Designing a minibinder against an Actinomycetota polyketide cyclase

The binder covers a largely hydrophobic patch on a polyketide cyclase from Actinomycetota, where a helix bearing tryptophan and leucine lies beside proline-containing loops, with arginines nearby.

Target sequence, possibly one domain of the protein: MRTLASVTRESSASPSAFYARWVDHDSWREWSPDTEWARVEGEVRRGARGILKPVGGPRTAFEISELEPDRVYTDVSRMPGARLTFRHEVEPTPGGSRLTVLVTLEGPLSWLWARTAFAGFERSVPADLDRLVALVEAVHAR

Starting binder, 93 residues: NEEEENLTLEEVAELLAEASKEFFDDDDIDLKIYSKGDNTYLKFYKDGHLYAFVVVKKDGAPYLYYFVSDDDGELSSLPAGSGIDKEDIEDYN

Computed backbone of the complex, before any changes:
């Protein structure tokens, strides 16, 4: 198993505000500029399947593997020889929220994918989280 | 050992080919390997039509693309600096 990114941030906004963004796939491009679009088939629930279209890359099928309201959203994408997991977690704190995003890659060809398609995640995943925090906090600061 | 070996370009292409056949879960996927310039293309055919492709660069930094035949927009979305032209995959249909 390879860790491609592991990032933690604090926010004054509530856990429910972040969870609402994770399950609103149409809104992902507002804070993740590398995402053209993402869609889930039917209801957002554990085991739901979706498709993500990255900028400059092919459509990728994913499954929601963990879903705990106001706490956890995890998606898993499959590709030849590997599986990519994005685990999003939010915990309440006295000041608001603590967010953790963990991106991992598993499988016999993970070394190859890590060096190529996912080489930039160490930088882009933290940047996306910073944009999400800023977006959510701006709404709350009105 | 599945990690970070010093594999030749051809060995990498073969590993991707086997993994891609397993990923598609379809025995009718044919692979053709095509080299042009600094790039090696793994072209996957289903029922005689180009279904998907992967590009492996000579320097061992492969670019992994899948193009499904019903989505022409993906060819126009090649990554910046990839060195890949549509004409390098000219027999796509």
């Amino acid at each position: 198993m390879r860790t491609l990114a592991s990032v933690t941030r604090e926010s004054s906004a509530s856990p429910s505000a972040f969870y609402a963004r994770w399950v609103d796939h149409d809104s992902w491009r507002e804070w993740s500029p590398d995402t053209e679009w993402a869609r889930v088939e039917g209801e957002v629930r554990r085991g739901a399947r979706g498709i993500l279209k990255p900028v400059g890359g092919p459509r990728t099928a994913f499954e929601i593997s963990e879903l705990e309201p106001d706490r956890v959203y995890t998606d898993v994408s499959r590709m030849p020889g590997a599986r990519l997991t994005f685990r999003h977690e939010v915990e309440p704190t006295p000041g608001g929220s603590r967010l953790t995003v963990l991106v991992t890659l598993e499988g016999p060809l993970s070394w190859l994918w890590a060096r190529t398609a996912f080489a930039g995640f160490e930088r882009s995943v933290p940047a996306d989280l910073d944009r999400l925090v800023a977006l959510v906090e701006a709404v709350h600061a009105r | 050992n599945e990690e970070e070996e010093n594999l030749t370009l051809e060995e990498v292409a073969e590993l991707l080919a086997e993994a891609s056949k397993e990923f598609f879960d379809d025995d009718d996927i044919d692979l053709k390997i095509y080299s042009k310039g600094d790039n090696t293309y793994l072209k996957f055919y289903k029922d005689g039509h180009l279904y998907a492709f992967v590009v492996v660069k000579k320097d061992g930094a492969p670019y992994l693309y899948y193009f499904v035949s019903d989505d022409d927009g993906e060819l126009s979305s090649l990554p910046a600096g990839s060195g890949i032209d549509k004409e390098d995959i000219e027999d796509y249909n």

All structures and binding effects here, however plausible, are computed rather than measured. Each mutant is built from and compared with the baseline, the best design so far.

1. What does E2N+E4M do to the starting binder? It scores below the baseline and is dropped. Both edits lie in a binder loop, where Glu2 has no steady contact and Glu4 forms a salt bridge with target Arg2. Neutral methionine cannot keep that charge pairing, which may matter, but the mutant's placement is too uncertain to tell.

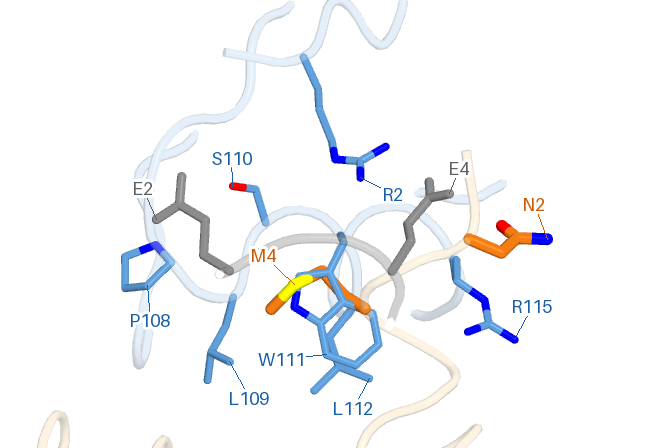
E4M and E2N overlaid on the earlier pose near target Arg2 and Trp111, with old side chains gray, new ones orange and target residues blue. Throughout, dashed lines are the polar contacts of just the one model drawn; only those that persist from model to model count as bonds in the text.

2. How does T40V+K57E fare? It scores far above the baseline, and both edits carry forward. Neither strand position has a steady target contact before or after, so the effect is presumably indirect. The binder shifts: its Phe53 meets target Pro80, and its Lys58 and Pro62 gain backbone hydrogen bonds to target Arg115, while its Asp70 loses a salt bridge to target Arg59.

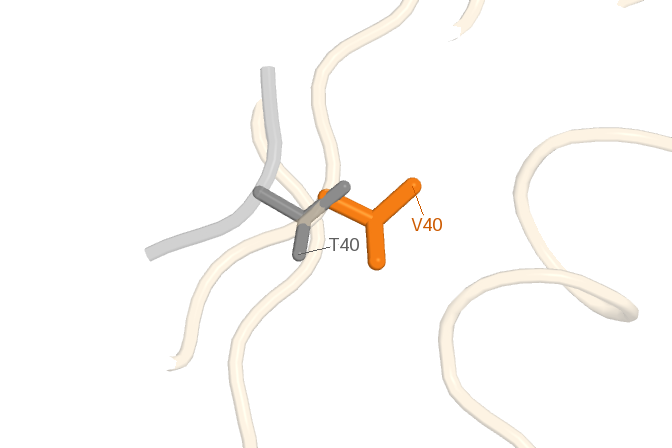
T40V, with no target residue close enough to draw.

3. What follows from V12R+K58R? The pair is expected to reduce affinity sharply. No reliable pose emerges, leaving the fate of binder Lys58's backbone bond unknown. Val12, in the binder's first helix, grazes target Trp111 and Leu112, a greasy neighborhood that may suit a long, charged arginine poorly.

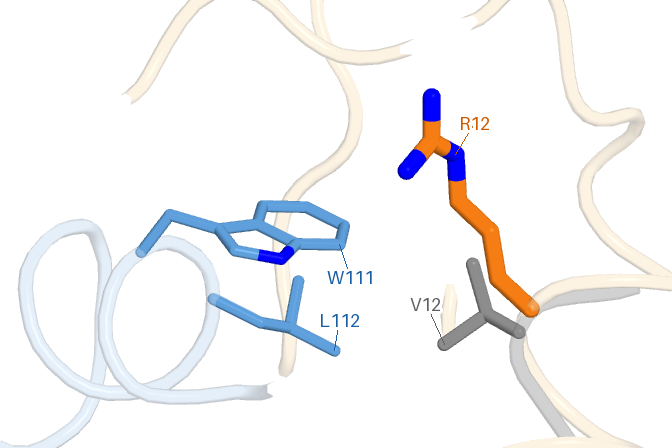
V12R beside target Trp111 and Leu112.

4. Where does L64E+D71Q land? It scores far below the baseline. Leu64, on the binder's fourth strand, nestles against target Leu112, Trp113 and Thr116, whereas glutamate only brushes Thr116. Binder loop residue 71 still touches target Arg59 but loses its salt bridge, and the pose shifts. Either the charge in a hydrophobic site or the lost pairing could be responsible.

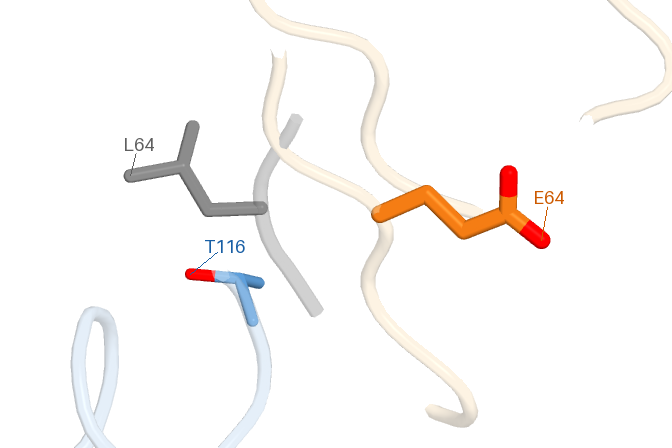
L64E near target Thr116, with the old binder overlaid on the new pose.

5. What is the effect of L7Y+S76A? It scores about level with the baseline, which stays. In the binder's loop, Tyr7 rests against target Trp111 as leucine does, suggesting that either side chain serves, although binder Glu4 loses touch with that ring. Strand position 76 has no steady contact either way.

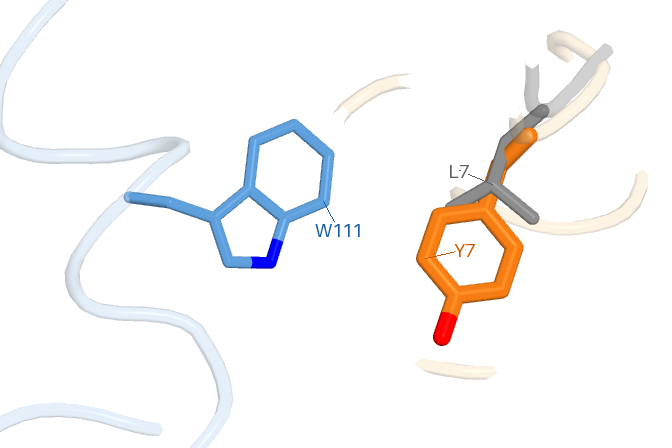
L7Y beside target Trp111.

6. How does K58Y+Y66F compare? It is expected to enhance affinity and becomes the baseline. Binder strand residue 58 keeps its bond to target Arg115, which runs through the backbone. On the fourth strand, Phe66 lacks tyrosine's hydroxyl, leaving target Pro58 but staying against Trp113. Binder Phe53, Ser76 and Leu78 gain contacts with target Trp113, Gly57 and Pro58, respectively. Closer packing may explain the gain, though neither edit can claim it alone.

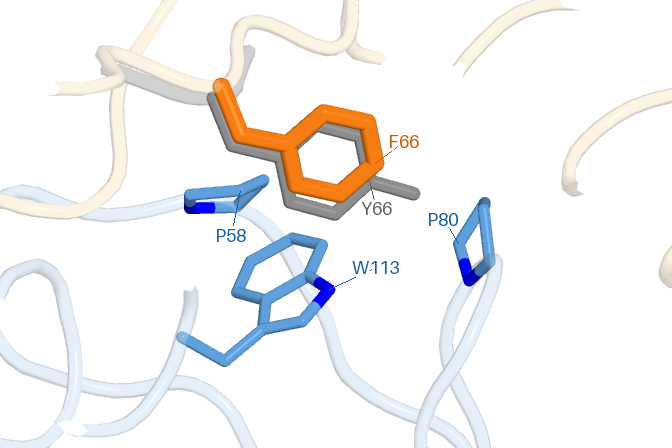
Y66F with target Pro58, Pro80 and Trp113.

7. What happens with E2D+P79V? The mutant scores far below the baseline. Binder position 2 remains unengaged. In another binder loop, Pro79 lies against target Thr116 and Ala117, but valine reaches only Ala117. Binder Asp71 also loses target Arg59, and binder Ala80 leaves target Gly56. Proline's rigid ring may hold this region in shape.

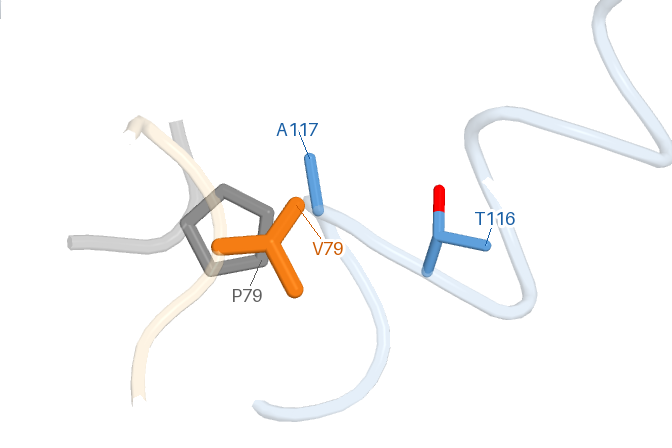
P79V beside target Thr116 and Ala117.

8. What does F53M+A80I bring? It is expected to reduce affinity greatly. In the baseline, Phe53 on the binder's third strand spans target Pro80 and Trp113, while loop residue Ala80 meets target Gly56. Methionine gives up a flat ring and isoleucine may crowd the target's backbone, but without a dependable pose both explanations are tentative.

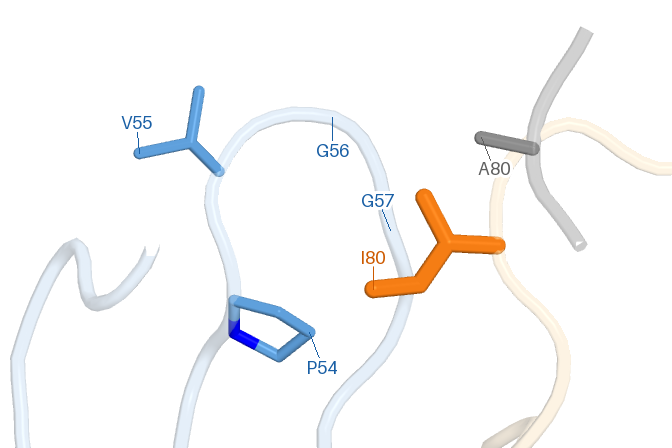
A80I with target Pro54, Val55, Gly56 and Gly57.

9. Where does S20W+P79L stand? It scores far below the baseline. Binder helix residue 20 makes fuller contact with target Pro80, and binder Leu79 retains target Thr116 and Ala117. Elsewhere, however, binder Leu7, Phe53 and Leu64 lose target Trp111, Pro80 and Trp113, respectively. Added bulk may fit locally while disturbing the wider interface.

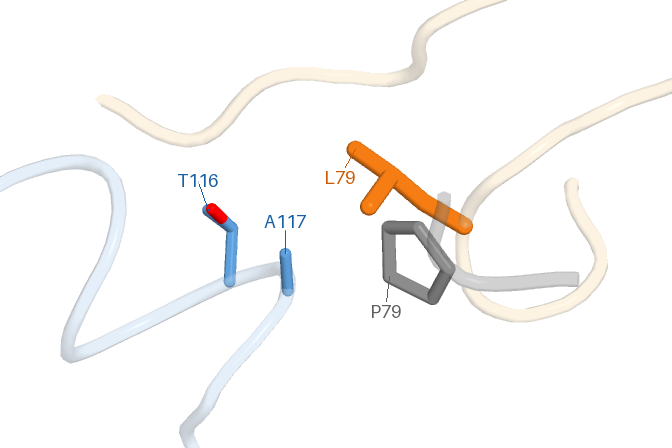
P79L beside target Thr116 and Ala117.

10. How does F53T+S76W turn out? These edits are expected to reduce affinity substantially. Small, polar Thr53 on the binder loses target Pro80 and Trp113, while binder residue 76 trades target Gly57 for Gly56. The pose shifts and the backbone bonds to target Arg115 disappear. As with F53M, removing the ring is a plausible cause, though not an isolated one.

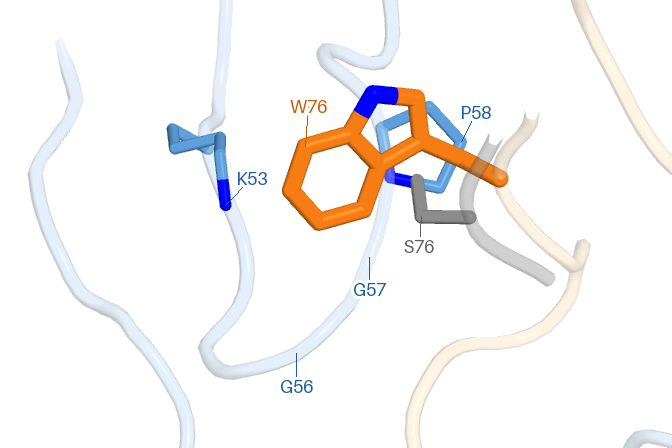
S76W with target Lys53, Gly56, Gly57 and Pro58.

11. What comes of E2V+E3Q? Predicted affinity is essentially unchanged, and the baseline stays. Binder loop position 2 still has no steady partner, and Gln3 gives up glutamate's salt bridge with target Arg2. That bridge appears dispensable, perhaps because water competes for both charges.

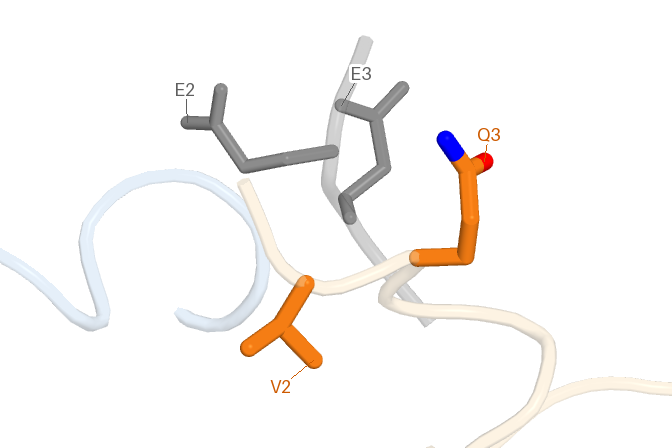
E3Q and E2V, with the old binder overlaid on the new pose and no target residue near enough to draw.

12. How does A19L+P79L perform? It scores far below the baseline and cannot be placed with confidence. Ala19, in the binder's first helix, sits against target Pro80, where leucine may be too large. P79L also appears in mutant 9, however, and could itself account for the drop.

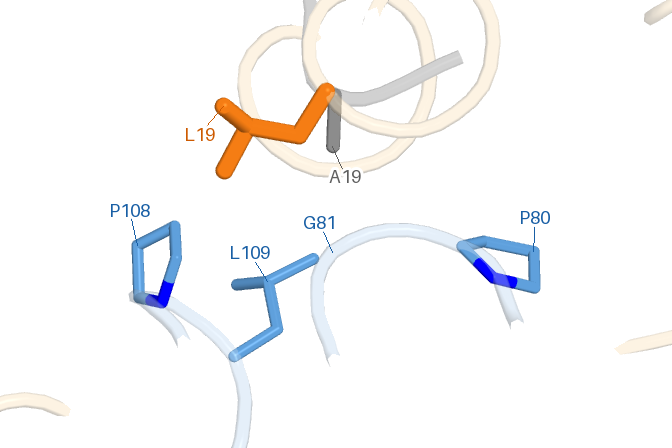
A19L with target Pro80, Gly81, Pro108 and Leu109.

13. What about Y58N+P79H? The combination is expected to reduce affinity steeply. Binder His79 leaves target Thr116 and Ala117 and merely skims Gly56. Binder residues 58 and 62 lose their bonds to target Arg115, and binder Phe53 loses its packing. Asparagine can make the same backbone bond as tyrosine, so altered geometry seems the likely cause.

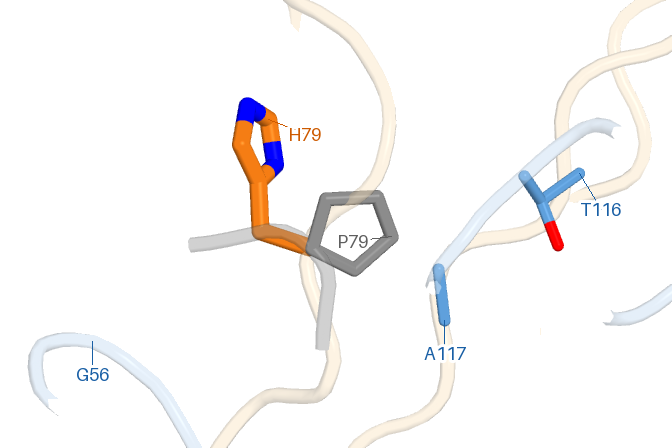
P79H with target Gly56, Thr116 and Ala117.

14. What results from E3R+A19L? It scores far below the baseline, with no trustworthy pose. Binder Arg3 could repel target Arg2, although simply losing that bridge is tolerated in mutant 11. The recurrence of A19L strengthens the suspicion of crowding at target Pro80 without proving it.

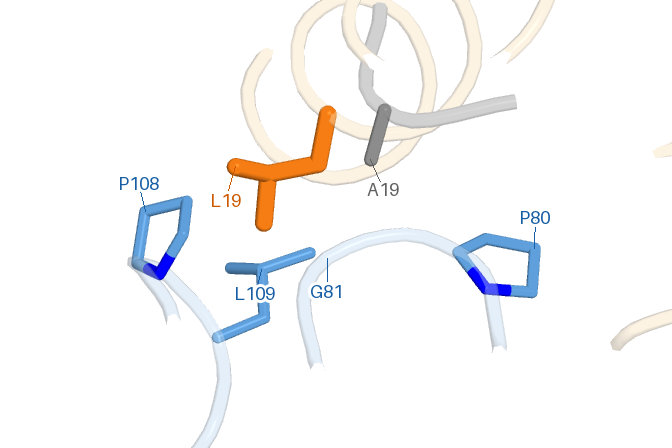
A19L overlaid on the earlier pose near target Pro80, Gly81 and Leu109.

15. How does D59T+Y63E measure up? This mutant scores far below the baseline. Binder loop residue 59 loses its faint touch on target Arg115, and strand residue 63, formerly settled against target Thr116, now only grazes it. Binder Phe53's packing and Tyr58's backbone bond go too. Exchanging an aromatic surface for a charge may loosen the sheet's fit.

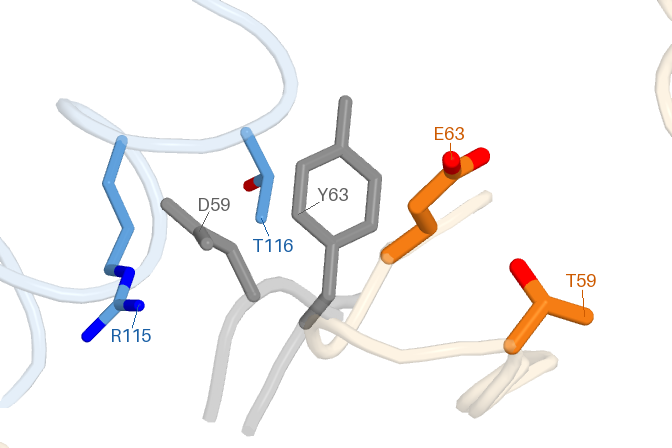
Y63E and D59T near target Arg115 and Thr116.

16. What does E3V+F23Q change? It is expected to reduce affinity markedly, and its pose is unresolved. Phe23, in the binder's first helix, covers target Arg78, Met79 and Pro80, a broad contact that polar glutamine would struggle to replace. Since binder position 3 tolerates losing its charge, F23Q is the stronger suspect.

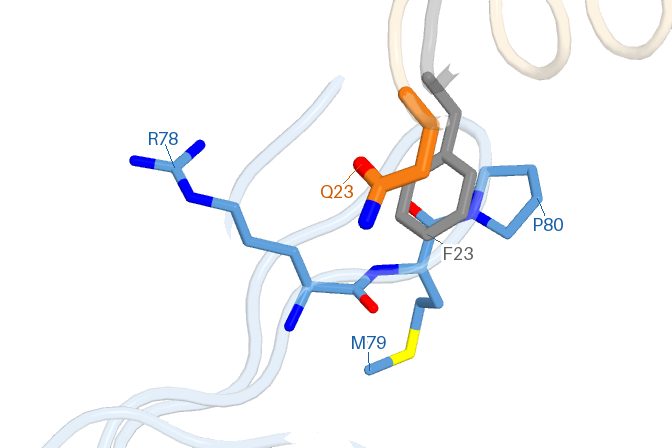
F23Q with target Arg78, Met79 and Pro80.

17. How does D71Y+S77V do? It scores far below the baseline. Binder Tyr71 loses aspartate's salt bridge with target Arg59. Binder strand residue 77, which skims target Gly56, Gly57 and Pro58 as serine, brushes only Pro58 as valine. Binder Phe53 and Tyr58 also disengage. The lost bridge echoes mutant 4 and may contribute here too.

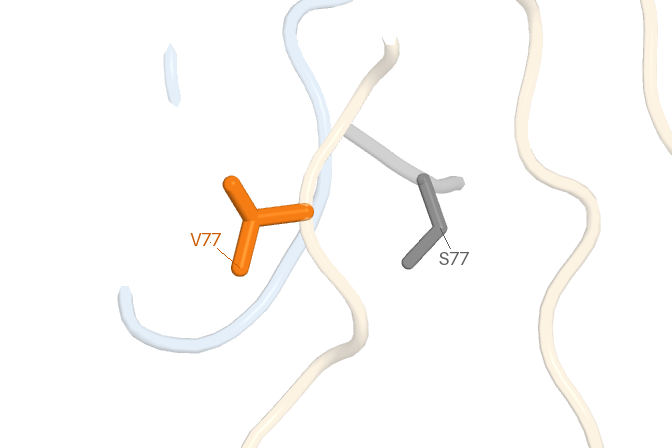
S77V, with the old binder overlaid on the new pose and no target residue within drawing range.

The best design is mutant 6, which carries T40V+K57E+K58Y+Y66F. It scores far above the starting binder, and its interface is confidently predicted.

Final sequence: NEEEENLTLEEVAELLAEASKEFFDDDDIDLKIYSKGDNVYLKFYKDGHLYAFVVVEYDGAPYLYFFVSDDDGELSSLPAGSGIDKEDIEDYN

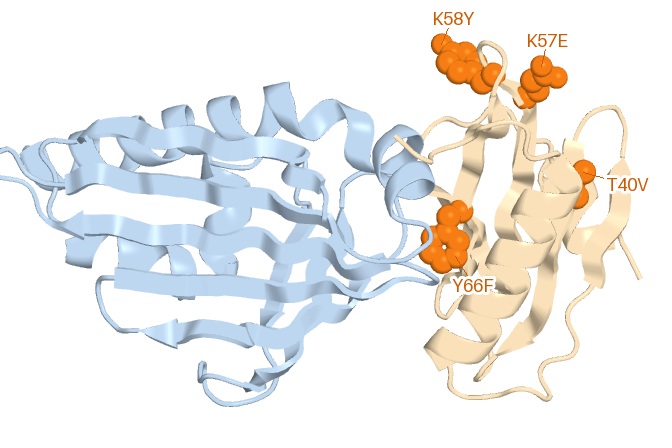
The final complex, with the target pale blue, the binder pale orange and side chains that differ from the start as orange spheres.

The predictions favor a binder that lays hydrophobic side chains across target Pro80 and the stretch from Leu109 to Ala117. The binder's helix supplies Leu15, Leu16, a small Ala19 and an aromatic Phe23. Its sheet supplies Leu64 and aromatic rings at 53, 63 and 66, and its loops add Pro79 and either leucine or tyrosine at 7. Around this core, the favored design has backbone bonds from binder Tyr58 and Pro62 to target Arg115, an acid at binder position 71 facing target Arg59, and the binder's Val40 and Glu57 together away from the interface.

On the binder, the predictions disfavor charges at 12, 63 and 64, extra bulk at 19 and 80, loss of the rings at 23 and 53, and every tested replacement of Pro79 or Asp71. Because all edits come in pairs, each of these single-position preferences remains an inference.